Q: What is the target, and where does the binder sit on it?

A: It is NusG, a bacterial transcription termination and antitermination protein, here from the Terrabacteria group. The binder, a helical miniprotein of 93 residues, lies across several strands, their adjoining loops and a neighbouring helix. All structures and binding effects here are computed, not measured.

Q: The target's sequence is: MEGQRHWYVIHTYSGYENKVKLNLESKVHSLGMEDMIFQVLVPMQDELETKDDQQKVVSRKVFPGYVLIEMIVDDRTWYAVRNTPGVTGFVGTGTKPIPLSPREVARILGKQSTGKKEASVEAPIRMKCPVELDQTVRIKAPGFNDMVGTVAEISDEQQKVKVMIEMFGRVTPVEVNFSQVEAIE

The starting binder is: SREEEYRREMRRLVRKYRREFAEAKTLEELRRKAKEFEKELERIFEKYLGMVPDELSAALNQPFKSIEDLRRYLKFMLWLLKSRIPQYMPYIQ

Folding the sequences together gives this model.
């Protein structure tokens, strides 16, 4: 807290997460707090959903009712965040926010589906991606074994690959782990 | 020590409610279990920290419209509580 930059979790009303993000970002700009409040995140995860025998990737909030903020906490920034509409409070001991540990940050941010690479404060051993964008690949995952598709997106942060496959006459994205995909020529 | 007691009680609470929240089949049932959880959590916080965060009640009693959203909300809270046991130690009275 004492001038150090940390990640924090805030409670929000469910459904207000994106509005809180936008309102906070606007407030940071209008109050000139860009050197104190750095990022506001609503963690999302792409999930495969089966509906009417069709598999579809949908983006869902990993933590409904929560927003993550990278910030330096002092009385001004605390008050600005706490008074943003839709914020019910910081996760902590009431009046003192407890920052996320590096391990917590790595776990939470590793679930994010933005495709944007984020620097982790924890340096875990990561599997090297076995495939490249636009490469033809074979899937080795339950329900999709031996299906062939084209790589549309790679998330090193999540250790996942989005592969476009043809299913039932449709091109469908399927998200698999690095271990569940291999290159074909 | 009081830190060890806090750890044991918090770990027991988290284990109990991981099961209870997973077993709930309706939104009404899950809300009821969340209220029971809130009471037990507040007892632990008051006993060991000497206070209960004001925002906790508002956060847990908000009108979630989906059992899936409420379950995810509670699951993350349980994960945080267990993960943050060491971070609460300096505040144990």
């Amino acid at each position: 807290m004492e001038g150090q930059r940390h990640w924090y979790v805030i409670h929000t009303y469910s459904g207000y997460e994106n509005k809180v993000k936008l309102n906070l970002e606007s407030k940071v700009h209008s109050l000139g707090m860009e050197d104190m409040i750095f990022q506001v995140l609503v963690p999302m995860q792409d999930e495969l959903e089966t509906k009417d025998d069709q598999q579809k990737v949908v983006s869902r909030k990993v933590f409904p009712g929560y927003v993550l903020i990278e910030m330096i906490v002092d009385d001004r920034t605390w008050y600005a965040v706490r008074n943003t509409p839709g914020v019910t409070g910081f996760v902590g001991t009431g009046t003192k926010p407890i920052p996320l540990s590096p391990r917590e940050v790595a776990r939470i941010l590793g679930k994010q589906s933005t495709g944007k690479k984020e620097a982790s404060v924890e340096a875990p051993i990561r599997m090297k991606c076995p495939v490249e964008l636009d490469q033809t690949v074979r899937i080795k995952a339950p329900g999709f074994n031996d299906m062939v598709g084209t790589v549309a997106e790679i998330s090193d942060e999540q250790q996942k690959v989005k592969v476009m496959i043809e299913m039932f006459g449709r091109v469908t994205p399927v998200e698999v782990n690095f271990s569940q995909v291999e290159a074909i020529e | 020590s009081r830190e060890e007691e806090y750890r044991r009680e918090m770990r027991r609470l988290v284990r109990k409610y991981r099961r209870e929240f997973a077993e709930a089949k309706t939104l009404e049932e899950l809300r009821r279990k969340a209220k029971e959880f809130e009471k037990e959590l507040e007892r632990i916080f008051e006993k060991y920290l000497g206070m209960v965060p004001d925002e906790l009640s508002a956060a847990l009693n908000q009108p979630f419209k989906s059992i899936e959203d409420l379950r995810r909300y509670l699951k993350f809270m349980l994960w945080l509580l267990k993960s943050r046991i060491p971070q609460y130690m300096p505040y144990i009275q």

In the first round, does the binder change p.Val52Asp/p.Tyr73Lys strengthen its hold on the target?

A: No, predicted binding gets much weaker. Binder Tyr73 hydrogen-bonds to target His11 and rests against target Gly65 and Tyr66. Lysine still reaches the latter pair but loses the histidine, while binder Asp52 only grazes the target. The missing ring may be the cost, though the two replacements cannot be separated.

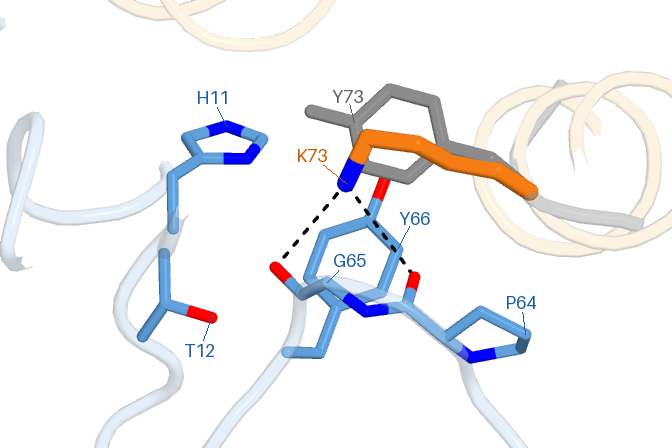
Binder p.Tyr73Lys near target His11, Gly65 and Tyr66, with the old side chain gray, the new one orange and target residues blue. Throughout, dashed lines are the polar contacts of just the one model drawn; only those that persist from model to model count as bonds in the text.

Q: Is the p.Tyr73Trp/p.Ser83Phe variant predicted to be the better binder?

A: No, it is predicted to be far worse than the start, and it has no reliable placement on the target. Tryptophan may be too bulky for the tyrosine's spot, and phenylalanine cannot reproduce the hydrogen bond from binder Ser83 to target Glu104.

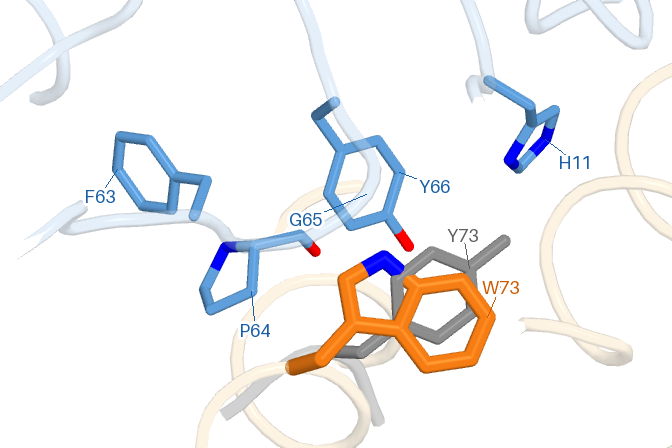
Binder p.Tyr73Trp, laid onto the earlier pose, near target His11, Phe63 and Tyr66.

Q: What is your verdict on p.Glu23Lys/p.Tyr73His/p.Tyr88Arg: a help, a hindrance, or neither?

A: A predicted help, making this the running best. Binder Lys23 forms a salt bridge with target Asp134, where glutamate had no lasting contact. Binder His73 keeps a ring against target Gly65 and Tyr66, now hydrogen-bonding to the target's Pro64 backbone instead of its His11. Binder Arg88 gives up the tyrosine's contacts with target Gly92, Thr93 and Ile98, so not every replacement necessarily contributes.

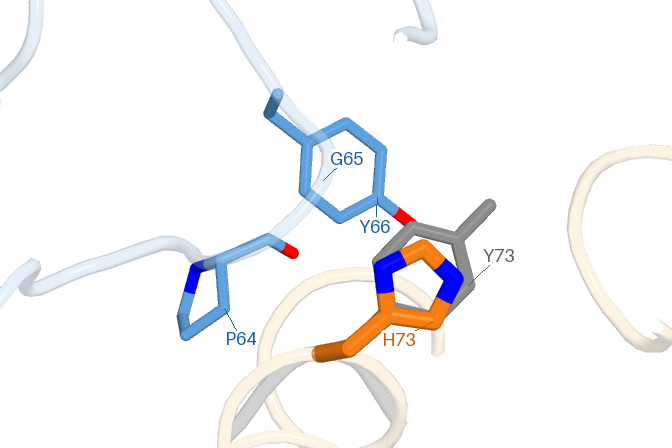
Binder p.Tyr73His beside target Pro64, Gly65 and Tyr66, with the old binder laid onto the new pose.

Q: How does p.Glu55Asp/p.Phe64Trp compare with the running best in affinity?

A: It is predicted to outperform it, and both replacements carry forward. Binder Glu55 simply leaned on target His11; the shorter aspartate also hydrogen-bonds to it and to the target's Gly92 backbone, suggesting a better-placed carboxylate. Binder Trp64 covers target Ser14 and Pro64 as phenylalanine did, with a broader ring.

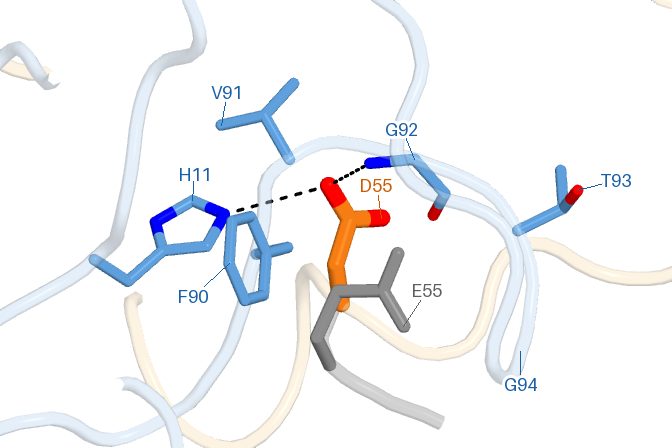
Binder p.Glu55Asp near target His11, Phe90 and Gly92.

Q: Does p.Arg72Ala/p.Phe76Tyr tighten the binder's grip?

A: No, modelled binding weakens greatly. Binder Arg72 forms a salt bridge with target Glu47 and a hydrogen bond to the target's Lys61 backbone, and alanine loses both. Binder Phe76 nestles among target Val9, Phe63, Tyr66 and Ile108. Of these, tyrosine keeps only Phe63, turning to target Val62 and Lys111. Its hydroxyl may suit that greasy patch poorly.

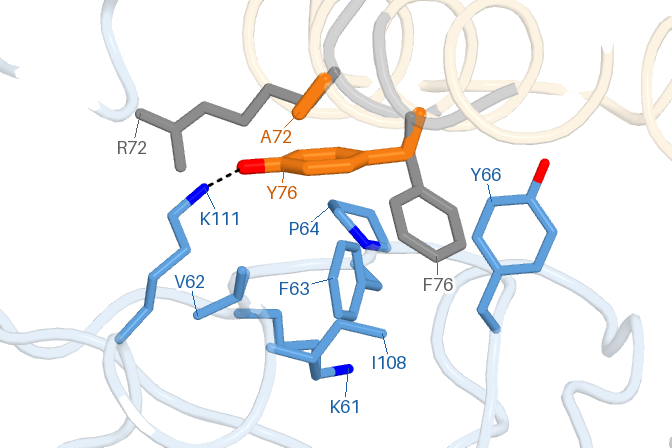
Binder p.Arg72Ala/p.Phe76Tyr near target Lys61, Phe63, Ile108 and Lys111.

Q: Is p.Lys23Arg/p.Asp54Glu predicted to bind better?

A: No, it is predicted to be comparable, so the running best stands. Binder Arg23 preserves the salt bridge to target Asp134. At binder position 54, a hydrogen bond to the target's Gly94 backbone gives way to contact with that glycine and target Thr95. Both replacements conserve charge, which may explain the similar result.

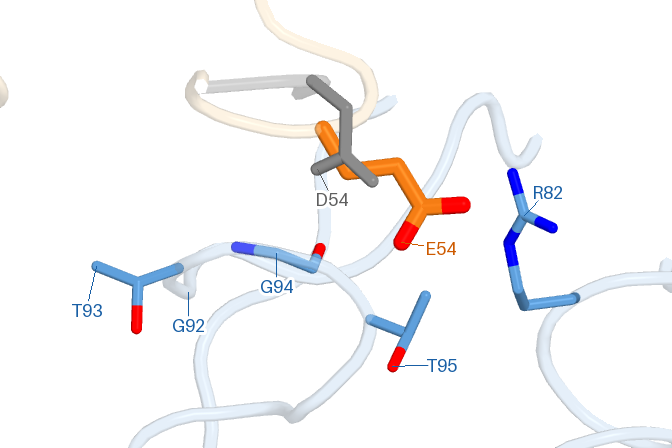
Binder p.Asp54Glu near target Gly94 and Thr95.

Q: Would you call p.Ala22Met/p.Trp64Tyr/p.Leu80His a help, a hindrance, or neither?

A: A major predicted hindrance, with no dependable bound structure. In the running best, binder Ala22 touches target Leu133, binder Trp64 covers target Ser14 and Pro64, and binder Leu80 skims target Val91, Leu100 and Glu104. A polar histidine might disturb that last, largely hydrophobic spot, but any of the three could be responsible.

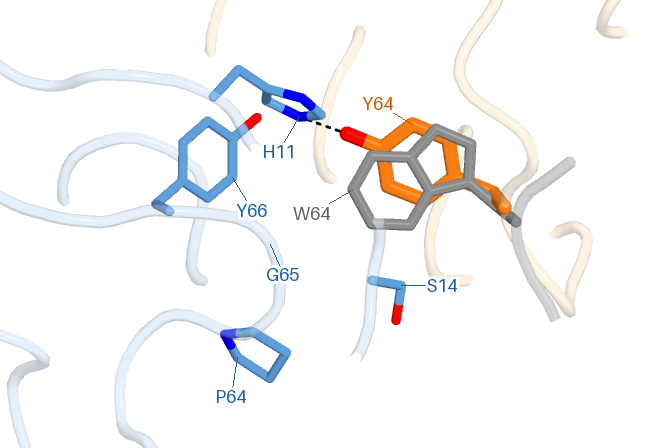
Binder p.Trp64Tyr near target Ser14 and Pro64.

Q: How does the affinity of p.Ser57Lys/p.Arg84Met compare with the running best?

A: It comes out ahead in the predictions and becomes the running best. Binder Met84 gives up arginine's salt bridge to target Glu104, keeps target Ile98 and adds target Val91, which binder Leu80 now also presses against. A nonpolar chain plausibly suits these hydrophobic neighbours better. Binder position 57 has no persistent target contact before or after.

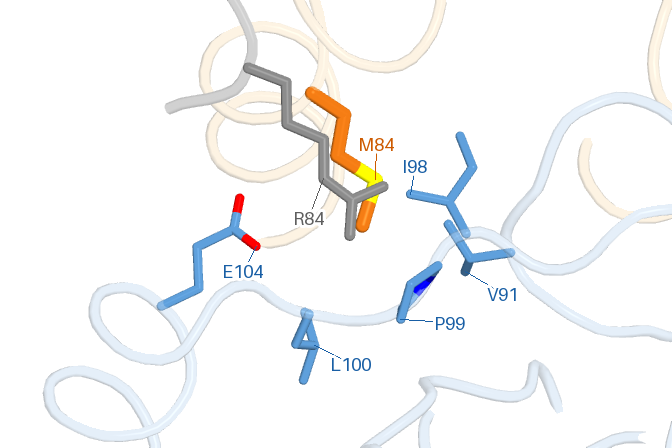
Binder p.Arg84Met near target Val91, Ile98 and Glu104.

Q: Does p.His73Lys/p.Trp79Tyr strengthen binding?

A: No, binding is expected to be much weaker. Binder Lys73 hydrogen-bonds to the target backbone at Gly65 rather than Pro64, and binder Asp55 loses target His11. Binder Tyr79 gains hydrogen bonds to target Glu104 and Arg107 but drops tryptophan's contact with target Ile108. New hydrogen bonds evidently do not guarantee a better interface.

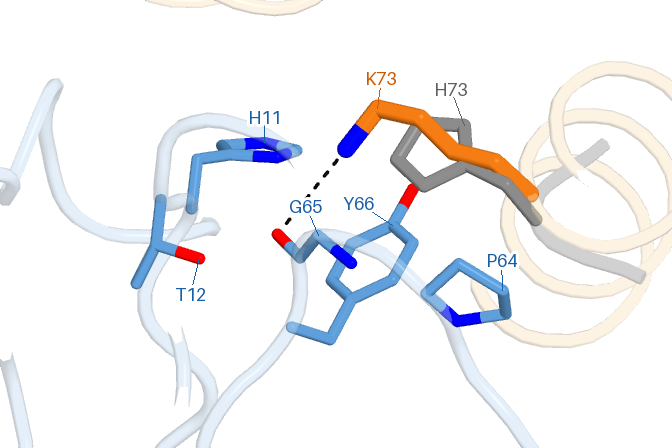
Binder p.His73Lys near target His11, Pro64 and Gly65.

Q: Is p.Phe45Tyr/p.Asp54Glu predicted to be the better binder?

A: No, it is predicted to be about equal, and neither replacement is kept. Neither position holds a consistent contact with the target, before or after, which fits the lack of effect.

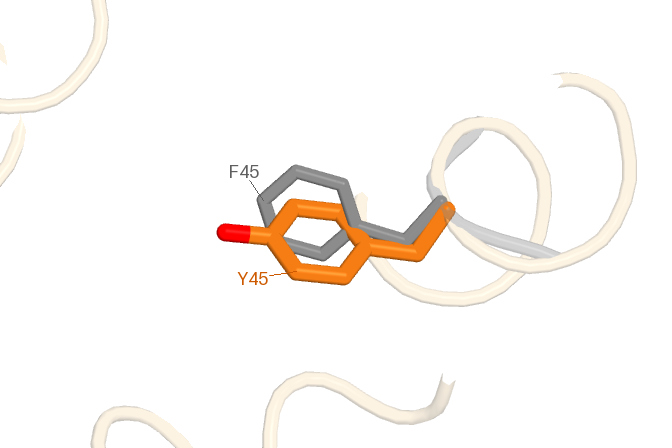
Binder p.Phe45Tyr, with the old binder laid onto the new pose and no target residue close enough to draw.

Q: What is your verdict on p.Arg72Ile/p.Arg88Gln?

A: A large hindrance, by prediction. Like alanine earlier, binder Ile72 touches target Pro64 but loses the polar links to target Glu47 and Lys61. Binder Arg88, in the running best, now hydrogen-bonds to the target's Gly92 backbone and lies against its Thr93 and Ile98; glutamine retains only the isoleucine. Losing binder Arg72 is a recurring suspect, though it is not tested alone.

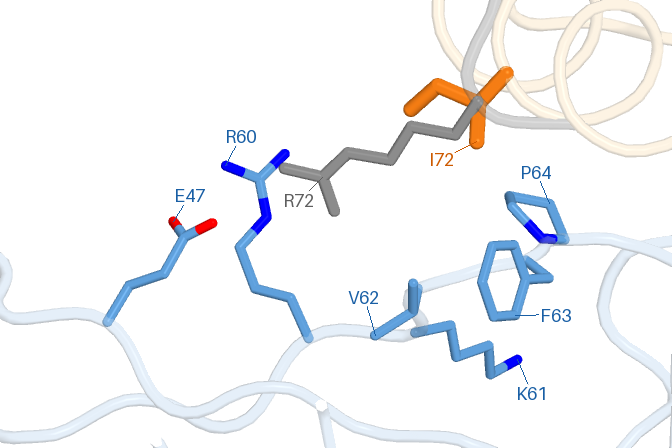
Binder p.Arg72Ile near target Glu47, Arg60, Lys61 and Pro64.

Q: How does p.Met51Val/p.Ala58Arg measure up to the running best?

A: Its computed affinity falls short. The shorter binder Val51 loses methionine's contact with target Gly94. Binder Arg58 touches target Thr88, as alanine did, but brings a positive charge close to target Arg82, probably causing repulsion.

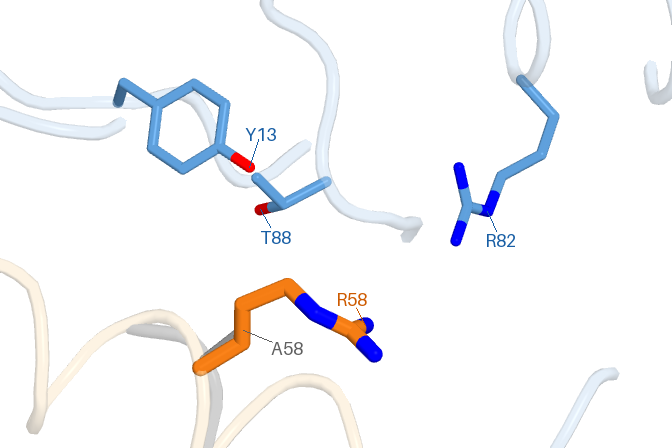
Binder p.Ala58Arg near target Tyr13, Arg82 and Thr88, with the old binder laid onto the new pose.

Q: Does p.His73Lys/p.Met77Leu give a firmer hold?

A: No, predicted binding is far weaker, and no trustworthy pose emerges. Lysine removes the ring that binder His73 sets against target Gly65 and Tyr66, while binder Met77 only brushed target His11 and Tyr66. Lysine has now accompanied steep declines with three different partners, making it the likelier cause.

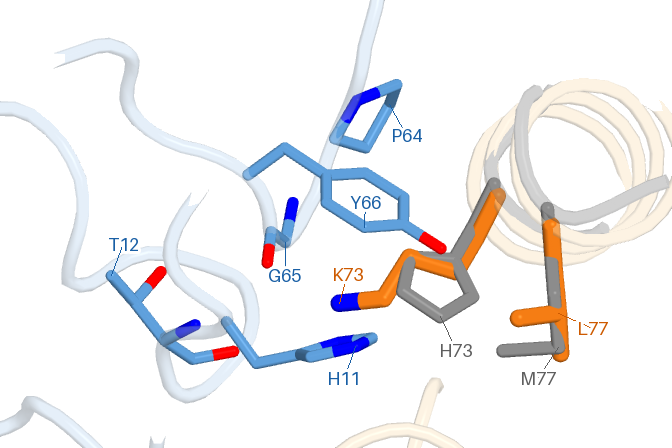
Binder p.His73Lys/p.Met77Leu, laid onto the earlier pose, near target His11, Gly65 and Tyr66.

Q: Is p.Asp55Ile/p.His73Thr predicted to be better?

A: No, it is predicted to be worse, and the binder shifts on the target. Binder Ile55 loses aspartate's hydrogen bond to target His11 and meets target Val91 instead. Binder Thr73 still bonds to the target's Pro64 backbone but no longer covers its Gly65. Losing either the carboxylate or the ring could explain the shift.

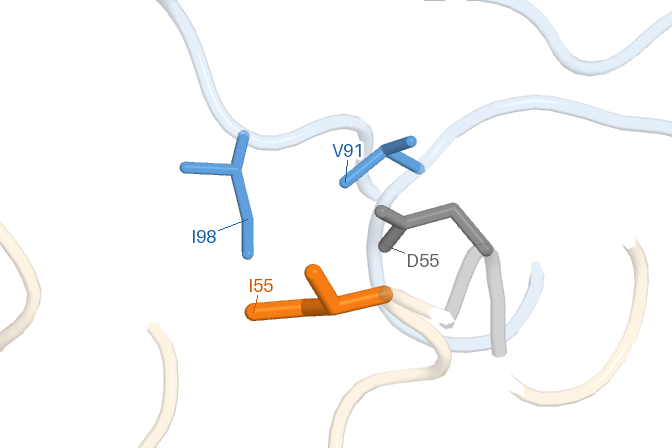
Binder p.Asp55Ile near target Val91 and Ile98, with the old binder laid onto the new pose.

Q: Is p.Trp79Tyr/p.Arg88Tyr a help, a hindrance, or neither?

A: Neither, really, in the predictions, so the running best stays. Binder Tyr79 keeps tryptophan's contacts with target Arg107 and Ile108, though not target Glu104. Binder Tyr88 reproduces arginine's contacts with target Gly92, Thr93 and Ile98. This tolerance suggests lysine was the main liability in p.His73Lys/p.Trp79Tyr.

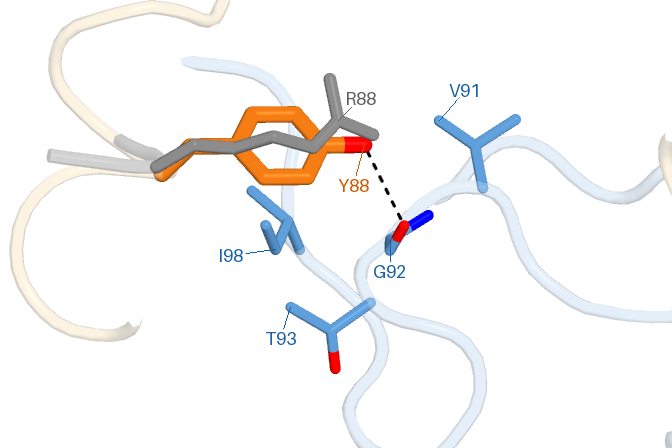
Binder p.Arg88Tyr near target Gly92, Thr93 and Ile98.

Q: Which design is best overall?

A: The one carrying p.Glu23Lys/p.Glu55Asp/p.Ser57Lys/p.Phe64Trp/p.Tyr73His/p.Arg84Met/p.Tyr88Arg. It is predicted to bind far better than the start, with a confidently modelled interface.

Its sequence is: SREEEYRREMRRLVRKYRREFAKAKTLEELRRKAKEFEKELERIFEKYLGMVPDDLKAALNQPWKSIEDLRRHLKFMLWLLKSMIPQRMPYIQ

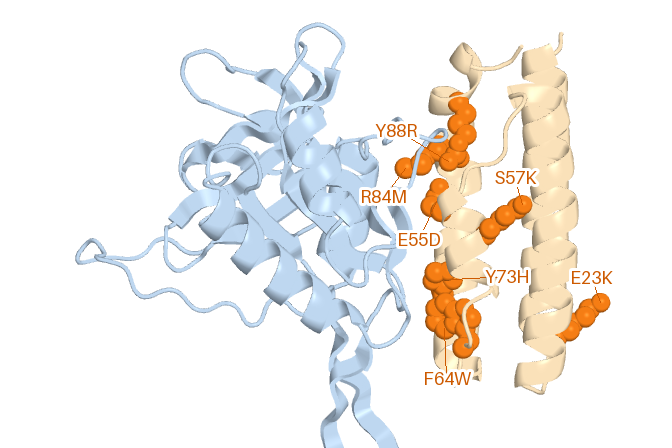
The whole final complex, with the target pale blue, the binder pale orange and side chains that differ from the start as orange spheres.

Q: What does this target want from a binder?

A: Since the replacements come in groups, individual preferences are inferences. The predictions favor an interface carried by the binder's fourth helix: arginine at 72 to reach target Glu47, a modest ring such as histidine at 73 against target Gly65 and Tyr66, and phenylalanine at 76 beside target Phe63 and Ile108. Further along, they favor an aromatic at 79, leucine at 80 and methionine at 84 near target Val91, and arginine or tyrosine at 88 to reach the target's Gly92 backbone. Elsewhere, they favor binder Asp55 against target His11 and binder Trp64 over target Ser14 and Pro64.

They weigh against lysine at binder position 73 most consistently, and against removing binder Arg72. More tentatively, they disfavor tryptophan or threonine at binder position 73, added polarity at 76 or 80, and a positive charge next to target Arg82.